# A minibinder against a halobacterial restriction endonuclease

The target, a restriction endonuclease from Halobacteria (possibly one domain of it): MRNDHTDKTIESPKNEPAPTPLISAADIPIADRPTVHIPEKRVYPLSEHARRIAETWSGTPTDHLTGLLGEDGVAKRLGIAEQLDVEVYTDGGDGGTDLRYRGTTIDVKTVGRHRSDPDLTVDAYSPLNADYYALASRIGETDIRLIGYAPRDFVANASTFRYEDRPYHCVEQEYLFPFL

The starting binder, a helical protein of 93 residues: MKKFKKLKKEKNKSEFLAKIYKKVHQFIVDLYKEIHDELLKIAMNPEKFKKLNKIFKELADFVVEKLEKGEDFEKVKKEGMKKAEELLKKLKE

Predicted starting complex, target first:
Amino acid sequence: MRNDHTDKTIESPKNEPAPTPLISAADIPIADRPTVHIPEKRVYPLSEHARRIAETWSGTPTDHLTGLLGEDGVAKRLGIAEQLDVEVYTDGGDGGTDLRYRGTTIDVKTVGRHRSDPDLTVDAYSPLNADYYALASRIGETDIRLIGYAPRDFVANASTFRYEDRPYHCVEQEYLFPFL
Amino acid sequence: MKKFKKLKKEKNKSEFLAKIYKKVHQFIVDLYKEIHDELLKIAMNPEKFKKLNKIFKELADFVVEKLEKGEDFEKVKKEGMKKAEELLKKLKE
């Protein structure tokens, strides 16, 4: 979400707008977006991980579990689920852990509270370290809907806004490739 | 959707263009579904990502041109999928 009345801070000026893909995530009806089911036997250890993360870092166990489920769903879709062992994630309150796919890294951002899928939001306070950013949505307790993805350059060129004194990049769904 | 709805109030012409854009959308979605695993391998390469967007634009333009001439959509779709294979093969190299 953008707020044009707040003081926008752009870390590195980019004059060229990001190209819009011909078919983007915004063009895919929600009913056609793939959904990955995470079996309960997998959810329980991830829930334990989420509780341990919440003891050390900000965020609720539910927020952390949502992030872990999103990573698992994307990893399953990409055929790399074996990369995920149950480890404590120490990076920030957003719960992202970089997946490695064919020599590149993917940071998965997962949202959990909605009737519709949101845009991709990435913390702009820290440098962008992943090659790609993927957006997923948690549906109910055990399902992950895959929305879209963008390379780091798209995220870096996206407009920023401030929320609760923190800057965020916002990549609207029309700038995301569909994650089919 | 918003990108394809700049049509003026010319009912027959507007309906014709709307049908074309709906079919182009269907073609691109079907292409994505058919080759998405291979597209992920290509798209997750930063150097190839911009080229991939150009390929989809070229394919969409190809389909629009054929449909504006009145060619049958199922025939155009087969031709478009074959063109897609050729263009994407170059990116794998």

The site on the target included a proline-rich loop from Pro17 to Ile23, followed closely by Asp27 and Ile28. Target strands supplied Tyr101, Tyr132 and Tyr149, a helix supplied Arg77 and Leu78, and other loops added Arg102 and the tail from Phe177 to Leu180.

All structures and effects described here came from computation, and none was measured in the laboratory. Each mutant was made from the best design so far, called the template, and compared with it. The first template was the starting binder, which could not be placed reliably on the target.

## Positions across the binder's helices

The first mutation, F49K, put a charge in place of an aromatic ring in helix 3, where no contacts could be assigned. It was predicted to be harmful. The mutant also lacked a dependable placement, so the structure offered no explanation.

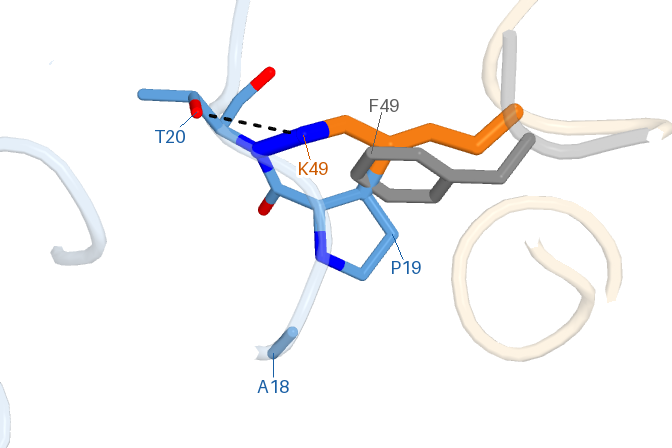
F49K near target Ala18, Pro19 and Thr20, with the old binder laid onto the new pose, the old side chain gray, the new one orange and target residues blue. Throughout, dashed lines are the polar contacts of just the one model drawn; the text counts only contacts that most of the models share.

F4W enlarged a ring in helix 1, while N45H altered a loop; neither original residue had known partners. The pair was predicted to be harmless but brought no gain, and the binder's position remained uncertain.

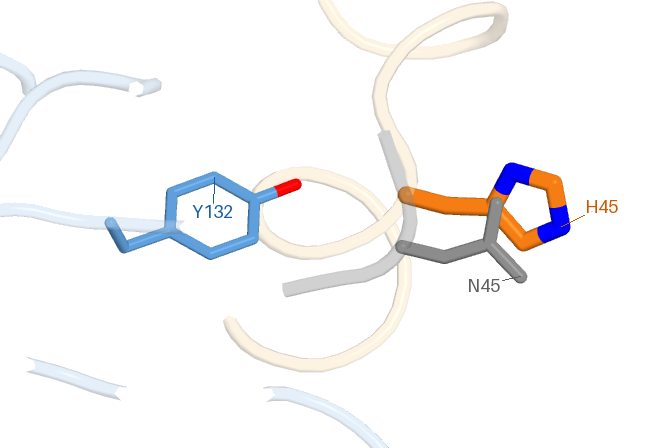
N45H beside target Tyr132.

Y32E exchanged a helix 2 tyrosine, likewise without assignable contacts, for an acidic residue. The prediction was that this did harm. With no trustworthy complex the cause could not be traced, and the starting binder remained the template.

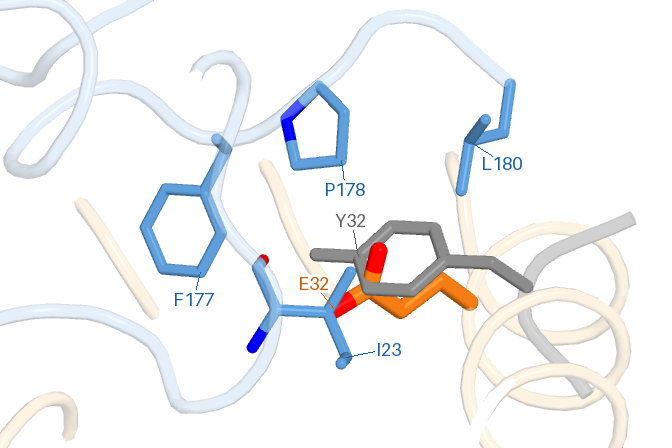
Y32E with target Ile23, Phe177, Pro178 and Leu180.

## The middle of helix 2

I28F and H36F put two phenylalanines about two turns apart on helix 2, replacing residues whose partners were undefined. Together they were predicted to be very helpful, and this mutant became the template. The binder now had a credible placement, with its Phe28 against target Leu22 and Ile23 and its Phe36 among target Leu78, Tyr101, Tyr149 and Phe179. The rings probably anchored the helix by covering two separate nonpolar patches, although this mutant alone could not divide the credit.

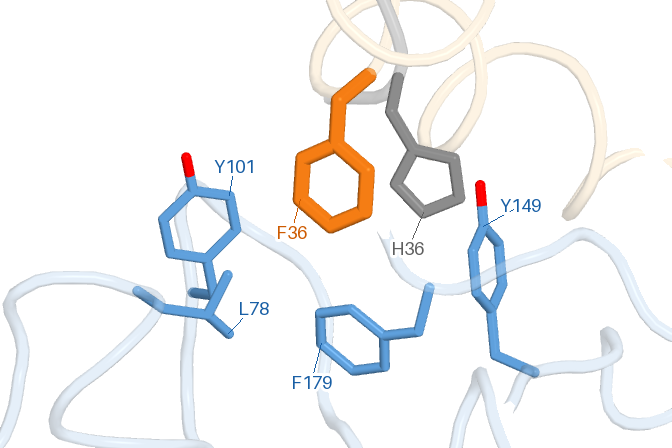
H36F among target Leu78, Tyr101, Tyr149 and Phe179, with the old binder superimposed on the new pose.

H25I replaced a histidine that lay against target Ile23 and Asp27. Predicted to be helpful, it was carried forward. Binder Ile25 touched only target Ile23, which plausibly suited a hydrocarbon neighbour better than a polar ring. Shifts elsewhere may have contributed: binder Phe4 reached target Ile23, binder Tyr32 met target Leu180, and binder Lys8 formed a salt bridge with target Asp27. Meanwhile helix 3 gave up contacts with target Pro151, Asp153 and Phe154.

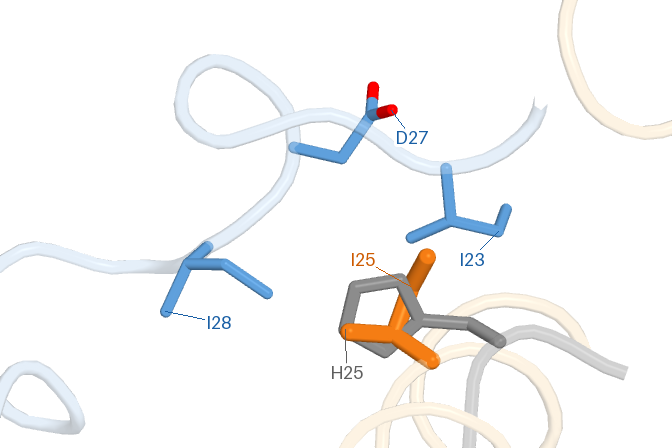
H25I with target Ile23, Asp27 and Ile28.

F36H restored histidine where phenylalanine had contacted target Leu78, Tyr101, Tyr149 and Phe179. The reversion was predicted to be harmful. Binder His36 only grazed target Arg77 and Leu180, and binder Asp37 and Ala43 parted from target Tyr101 and Tyr132, respectively. This isolated a contribution from Phe36: histidine apparently left the aromatic cluster without making any strong interaction in exchange.

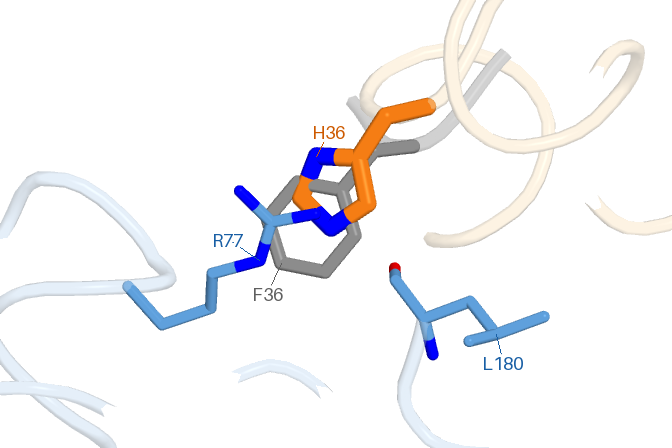
F36H near target Arg77 and Leu180, with the old binder superimposed on the new pose.

I25Y and Y32Q were made together. Binder Ile25 had touched target Ile23, while binder Tyr32 had hydrogen-bonded to that residue's backbone and rested against target Ile23, Phe177, Pro178 and Leu180. The combination was predicted to be harmful. Binder Tyr25 reached target Ile23 and Ile28, and binder Gln32 kept the hydrogen bond but packed only against target Pro178. Losing the ring at position 32 was a plausible cause, though the mutations were not separated here and the salt bridge to target Asp27 also disappeared.

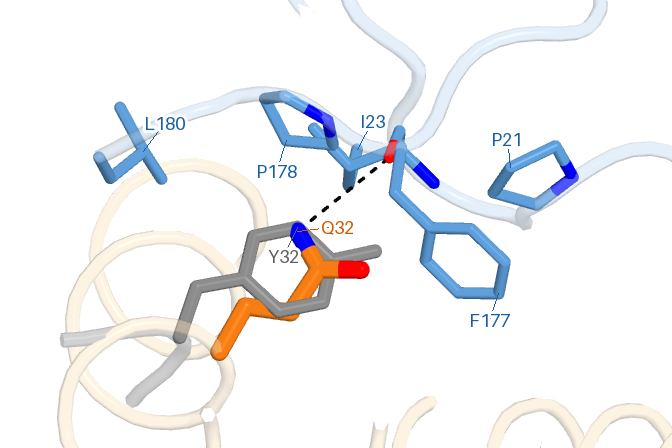
Y32Q with target Pro21, Ile23, Phe177, Pro178 and Leu180.

## Helix 3 and the end of helix 2

A60Y placed a large ring on helix 3, where alanine had only brushed target Leu22. The mutation was predicted to be harmless, with no advantage over the template. Binder Tyr60 merely skimmed target Leu22 and Ile23, suggesting that this position lay too far out for extra bulk to be buried.

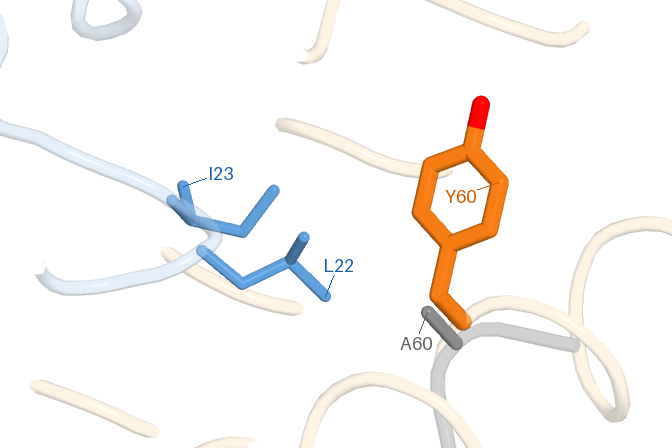
A60Y near target Leu22 and Ile23.

L40I altered the branching of a residue that contacted target Tyr101, Tyr132 and Tyr149 and hydrogen-bonded through its backbone to that same Tyr132. The predicted effect was neutral, and leucine stayed. The binder shifted, bringing its Ile40 against target Leu78 and Tyr101. Binder Tyr32 lost its hold on target Ile23, while binder Lys8 gained a hydrogen bond to the backbone of target Leu22, so gains and losses may have cancelled.

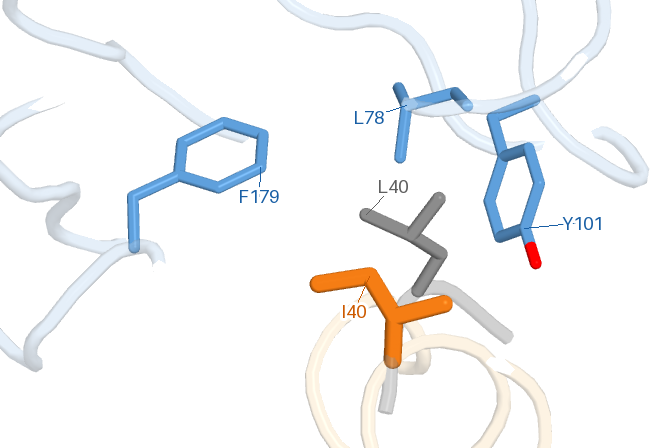
L40I with target Leu78, Tyr101 and Phe179, with the old binder superimposed on the new pose.

The next mutant combined A43M and F49Y. Binder Ala43 had touched target Tyr132 and Phe177, and binder Phe49 had lain along target Pro19, Thr20, Pro21 and Phe177. Predicted to be harmless but no better, the pair was set aside. The methionine added target Tyr149 and Pro151, whereas the tyrosine traded target Thr20 and Pro21 for Phe154. Binder Asn53 also lost its hydrogen bond to the backbone of target Thr20. A gain at one position could have masked a loss at the other.

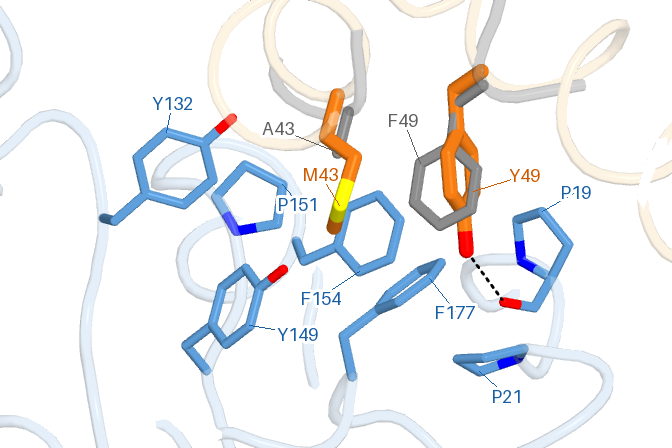
F49Y and A43M with target Pro19, Pro21, Tyr132, Tyr149, Pro151, Phe154 and Phe177.

Y32E and L40I were then paired, changing the tyrosine that bridged target Ile23 and the tail, and the leucine that met the three target tyrosines. This mutant was predicted to be harmless overall and was not adopted. Binder Glu32 touched only target Pro178, while binder Ile40 retained target Tyr132 and Tyr149 along with the backbone hydrogen bond. The contacts did not explain why so much lost packing was tolerated.

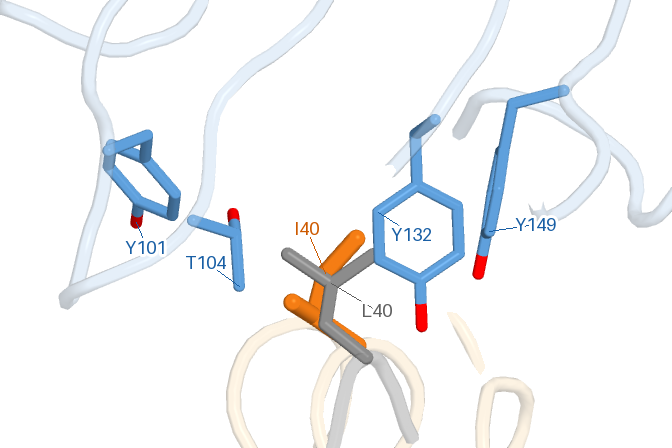
L40I with target Tyr101, Thr104, Tyr132 and Tyr149.

A43I, made alone, enlarged the alanine facing target Tyr132 and Phe177. It was predicted to be helpful and entered the template. Binder Ile43 kept both partners and added target Tyr149, and binder Pro46 came against target Pro19. A compact, branched side chain probably filled the space between the aromatic rings better than a methyl group. Methionine had also reached target Tyr149 without a net gain, so either shape mattered or the accompanying F49Y had hidden a benefit.

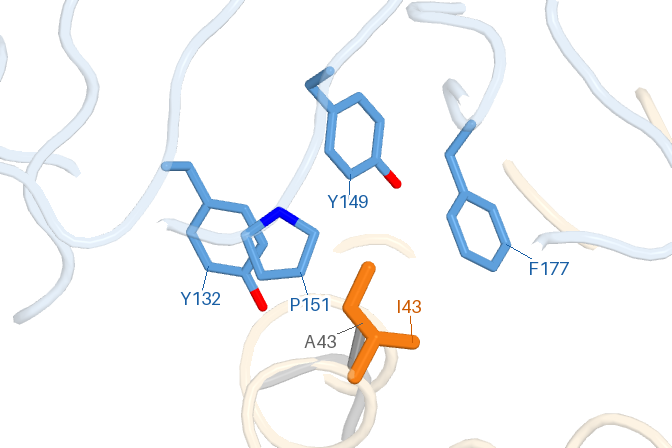
A43I among target Tyr132, Tyr149, Pro151 and Phe177.

## Opposite target Tyr101 and the tail

F36E introduced a negative charge in place of the ring that sat among target Leu78, Tyr101, Tyr149 and Phe179. The change was predicted to be harmless, though the template kept phenylalanine. Binder Glu36 lay against target Tyr101, hydrogen-bonded to it and formed a salt bridge with target Arg102. These polar interactions, which histidine had not made in an earlier template, probably compensated for the lost nonpolar contact.

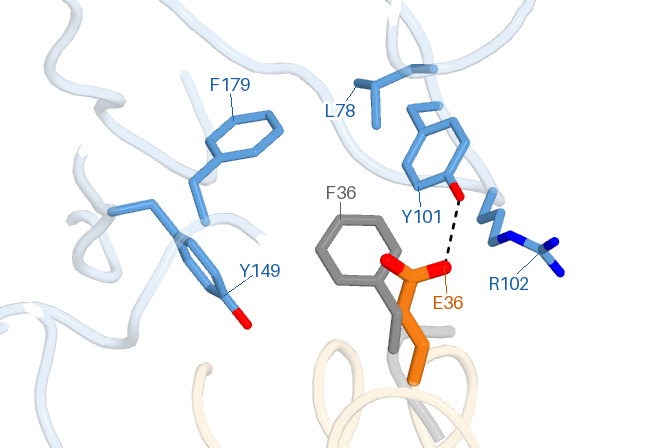
F36E with target Leu78, Tyr101, Arg102, Tyr149 and Phe179.

Y32Q, now on its own, replaced the tyrosine that hydrogen-bonded to the backbone of target Ile23 and contacted target Ile23, Phe177, Pro178 and Leu180. A harmful effect was predicted. Binder Gln32 retained only target Pro178, and more distant contacts lapsed, including that of binder Leu39 with target Phe177. The ring seemed useful for spanning two target segments, although the neutral pairing of Y32E with L40I showed that its loss was not always costly.

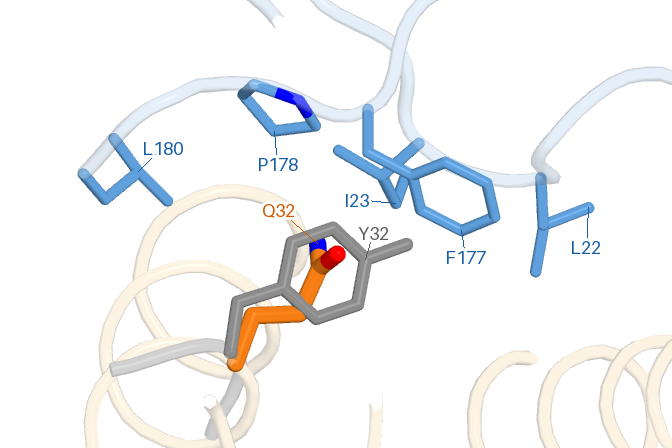
Y32Q with target Leu22, Ile23, Phe177, Pro178 and Leu180.

## Along the target's N-terminal segment

K8H changed the helix 1 lysine that formed a salt bridge with target Asp27. It was predicted to be harmless, and the template stood. Binder His8 made no persistent contact with the target. The salt bridge probably contributed little, as is common for charge pairs that compete with water.

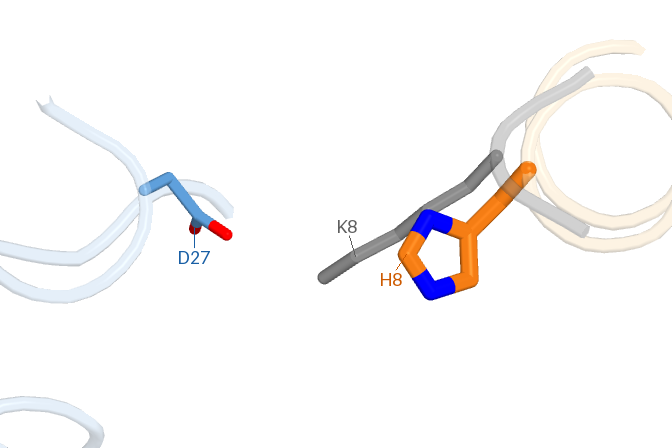
K8H near target Asp27.

F4H and F49I replaced two phenylalanines, the first against target Leu22 and Ile23 and the second against target Pro19, Thr20, Pro21 and Phe177. The prediction showed no appreciable change, and neither was kept. Binder His4 had no lasting partner, while binder Ile49 held on to target Pro19 and Phe177. New contacts may have offset the losses, among them a hydrogen bond from binder Asn53 to the backbone of target Leu22.

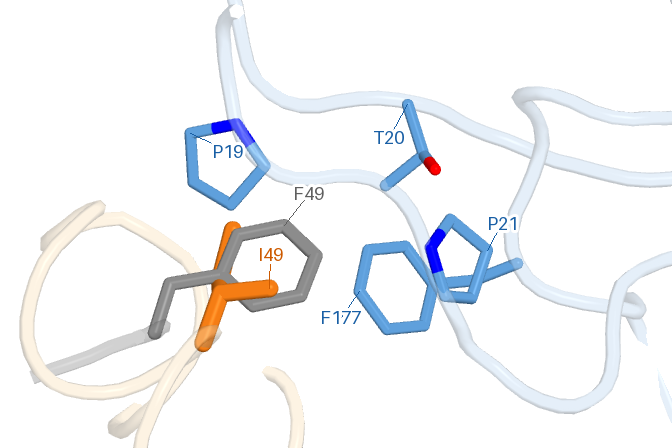
F49I with target Pro19, Thr20, Pro21 and Phe177.

F28S substituted a small polar residue for the ring resting on target Ile23. This mutation was predicted to be harmful. Binder Ser28 still touched that isoleucine but presumably covered much less of it. The backbone hydrogen bond from binder Met44 to target Tyr132 and the contact of binder Pro46 with target Pro19 were also lost, hinting that the ring helped to seat the whole helix.

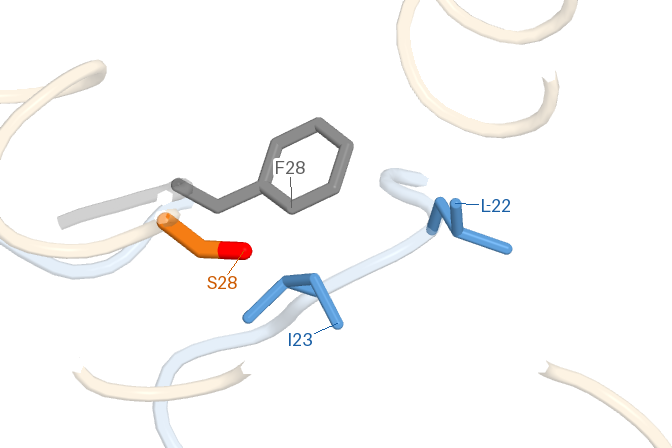
F28S beside target Leu22 and Ile23.

V29M lengthened a helix 2 side chain that touched target Leu180. It was predicted to be harmless, without benefit, and valine was retained. Binder Met29 kept that contact and extended to target Ile28 and Asp32. The wider reach may have been offset by the cost of ordering a flexible side chain.

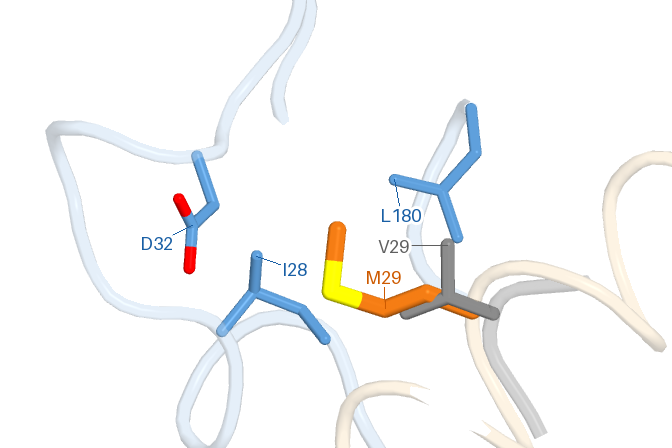
V29M with target Ile28, Asp32 and Leu180.

## The interface as a whole

The best design carried H25I, I28F, H36F and A43I, all in helix 2. It had a confidently modelled interface and was predicted to be far better than the starting binder.

Its sequence: MKKFKKLKKEKNKSEFLAKIYKKVIQFFVDLYKEIFDELLKIIMNPEKFKKLNKIFKELADFVVEKLEKGEDFEKVKKEGMKKAEELLKKLKE

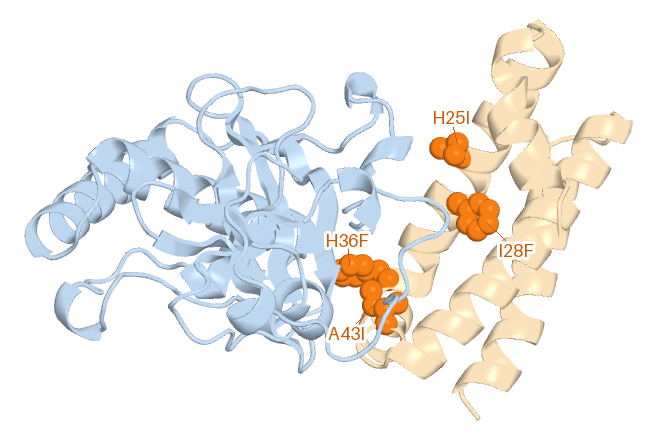
The final complex, with the target pale blue, the binder pale orange and the side chains that differ from the start as orange spheres.

The predictions favored a binder helix with a largely nonpolar face running from target Ile23, past the tail, to the target's three tyrosines. Opposite target Ile23, they favored isoleucine at binder position 25 and phenylalanine at 28. Tyrosine suited binder position 32, where it combined broad packing with a hydrogen bond to the target backbone. Binder position 36 called for a side chain that engaged target Tyr101 and its neighbours, either phenylalanine through packing or glutamate through polar bonds. At binder position 43, isoleucine was preferred to alanine against target Tyr132, Tyr149 and Phe177.

The predictions argued against serine at binder position 28, glutamine at 32 and histidine at 36, and, in the starting binder, against glutamate at 32 and lysine at 49. Once the binder was seated, its positions 4, 8, 29, 40, 49 and 60 tolerated the substitutions tried, some only in pairs, but extra bulk or contacts there brought no predicted gain.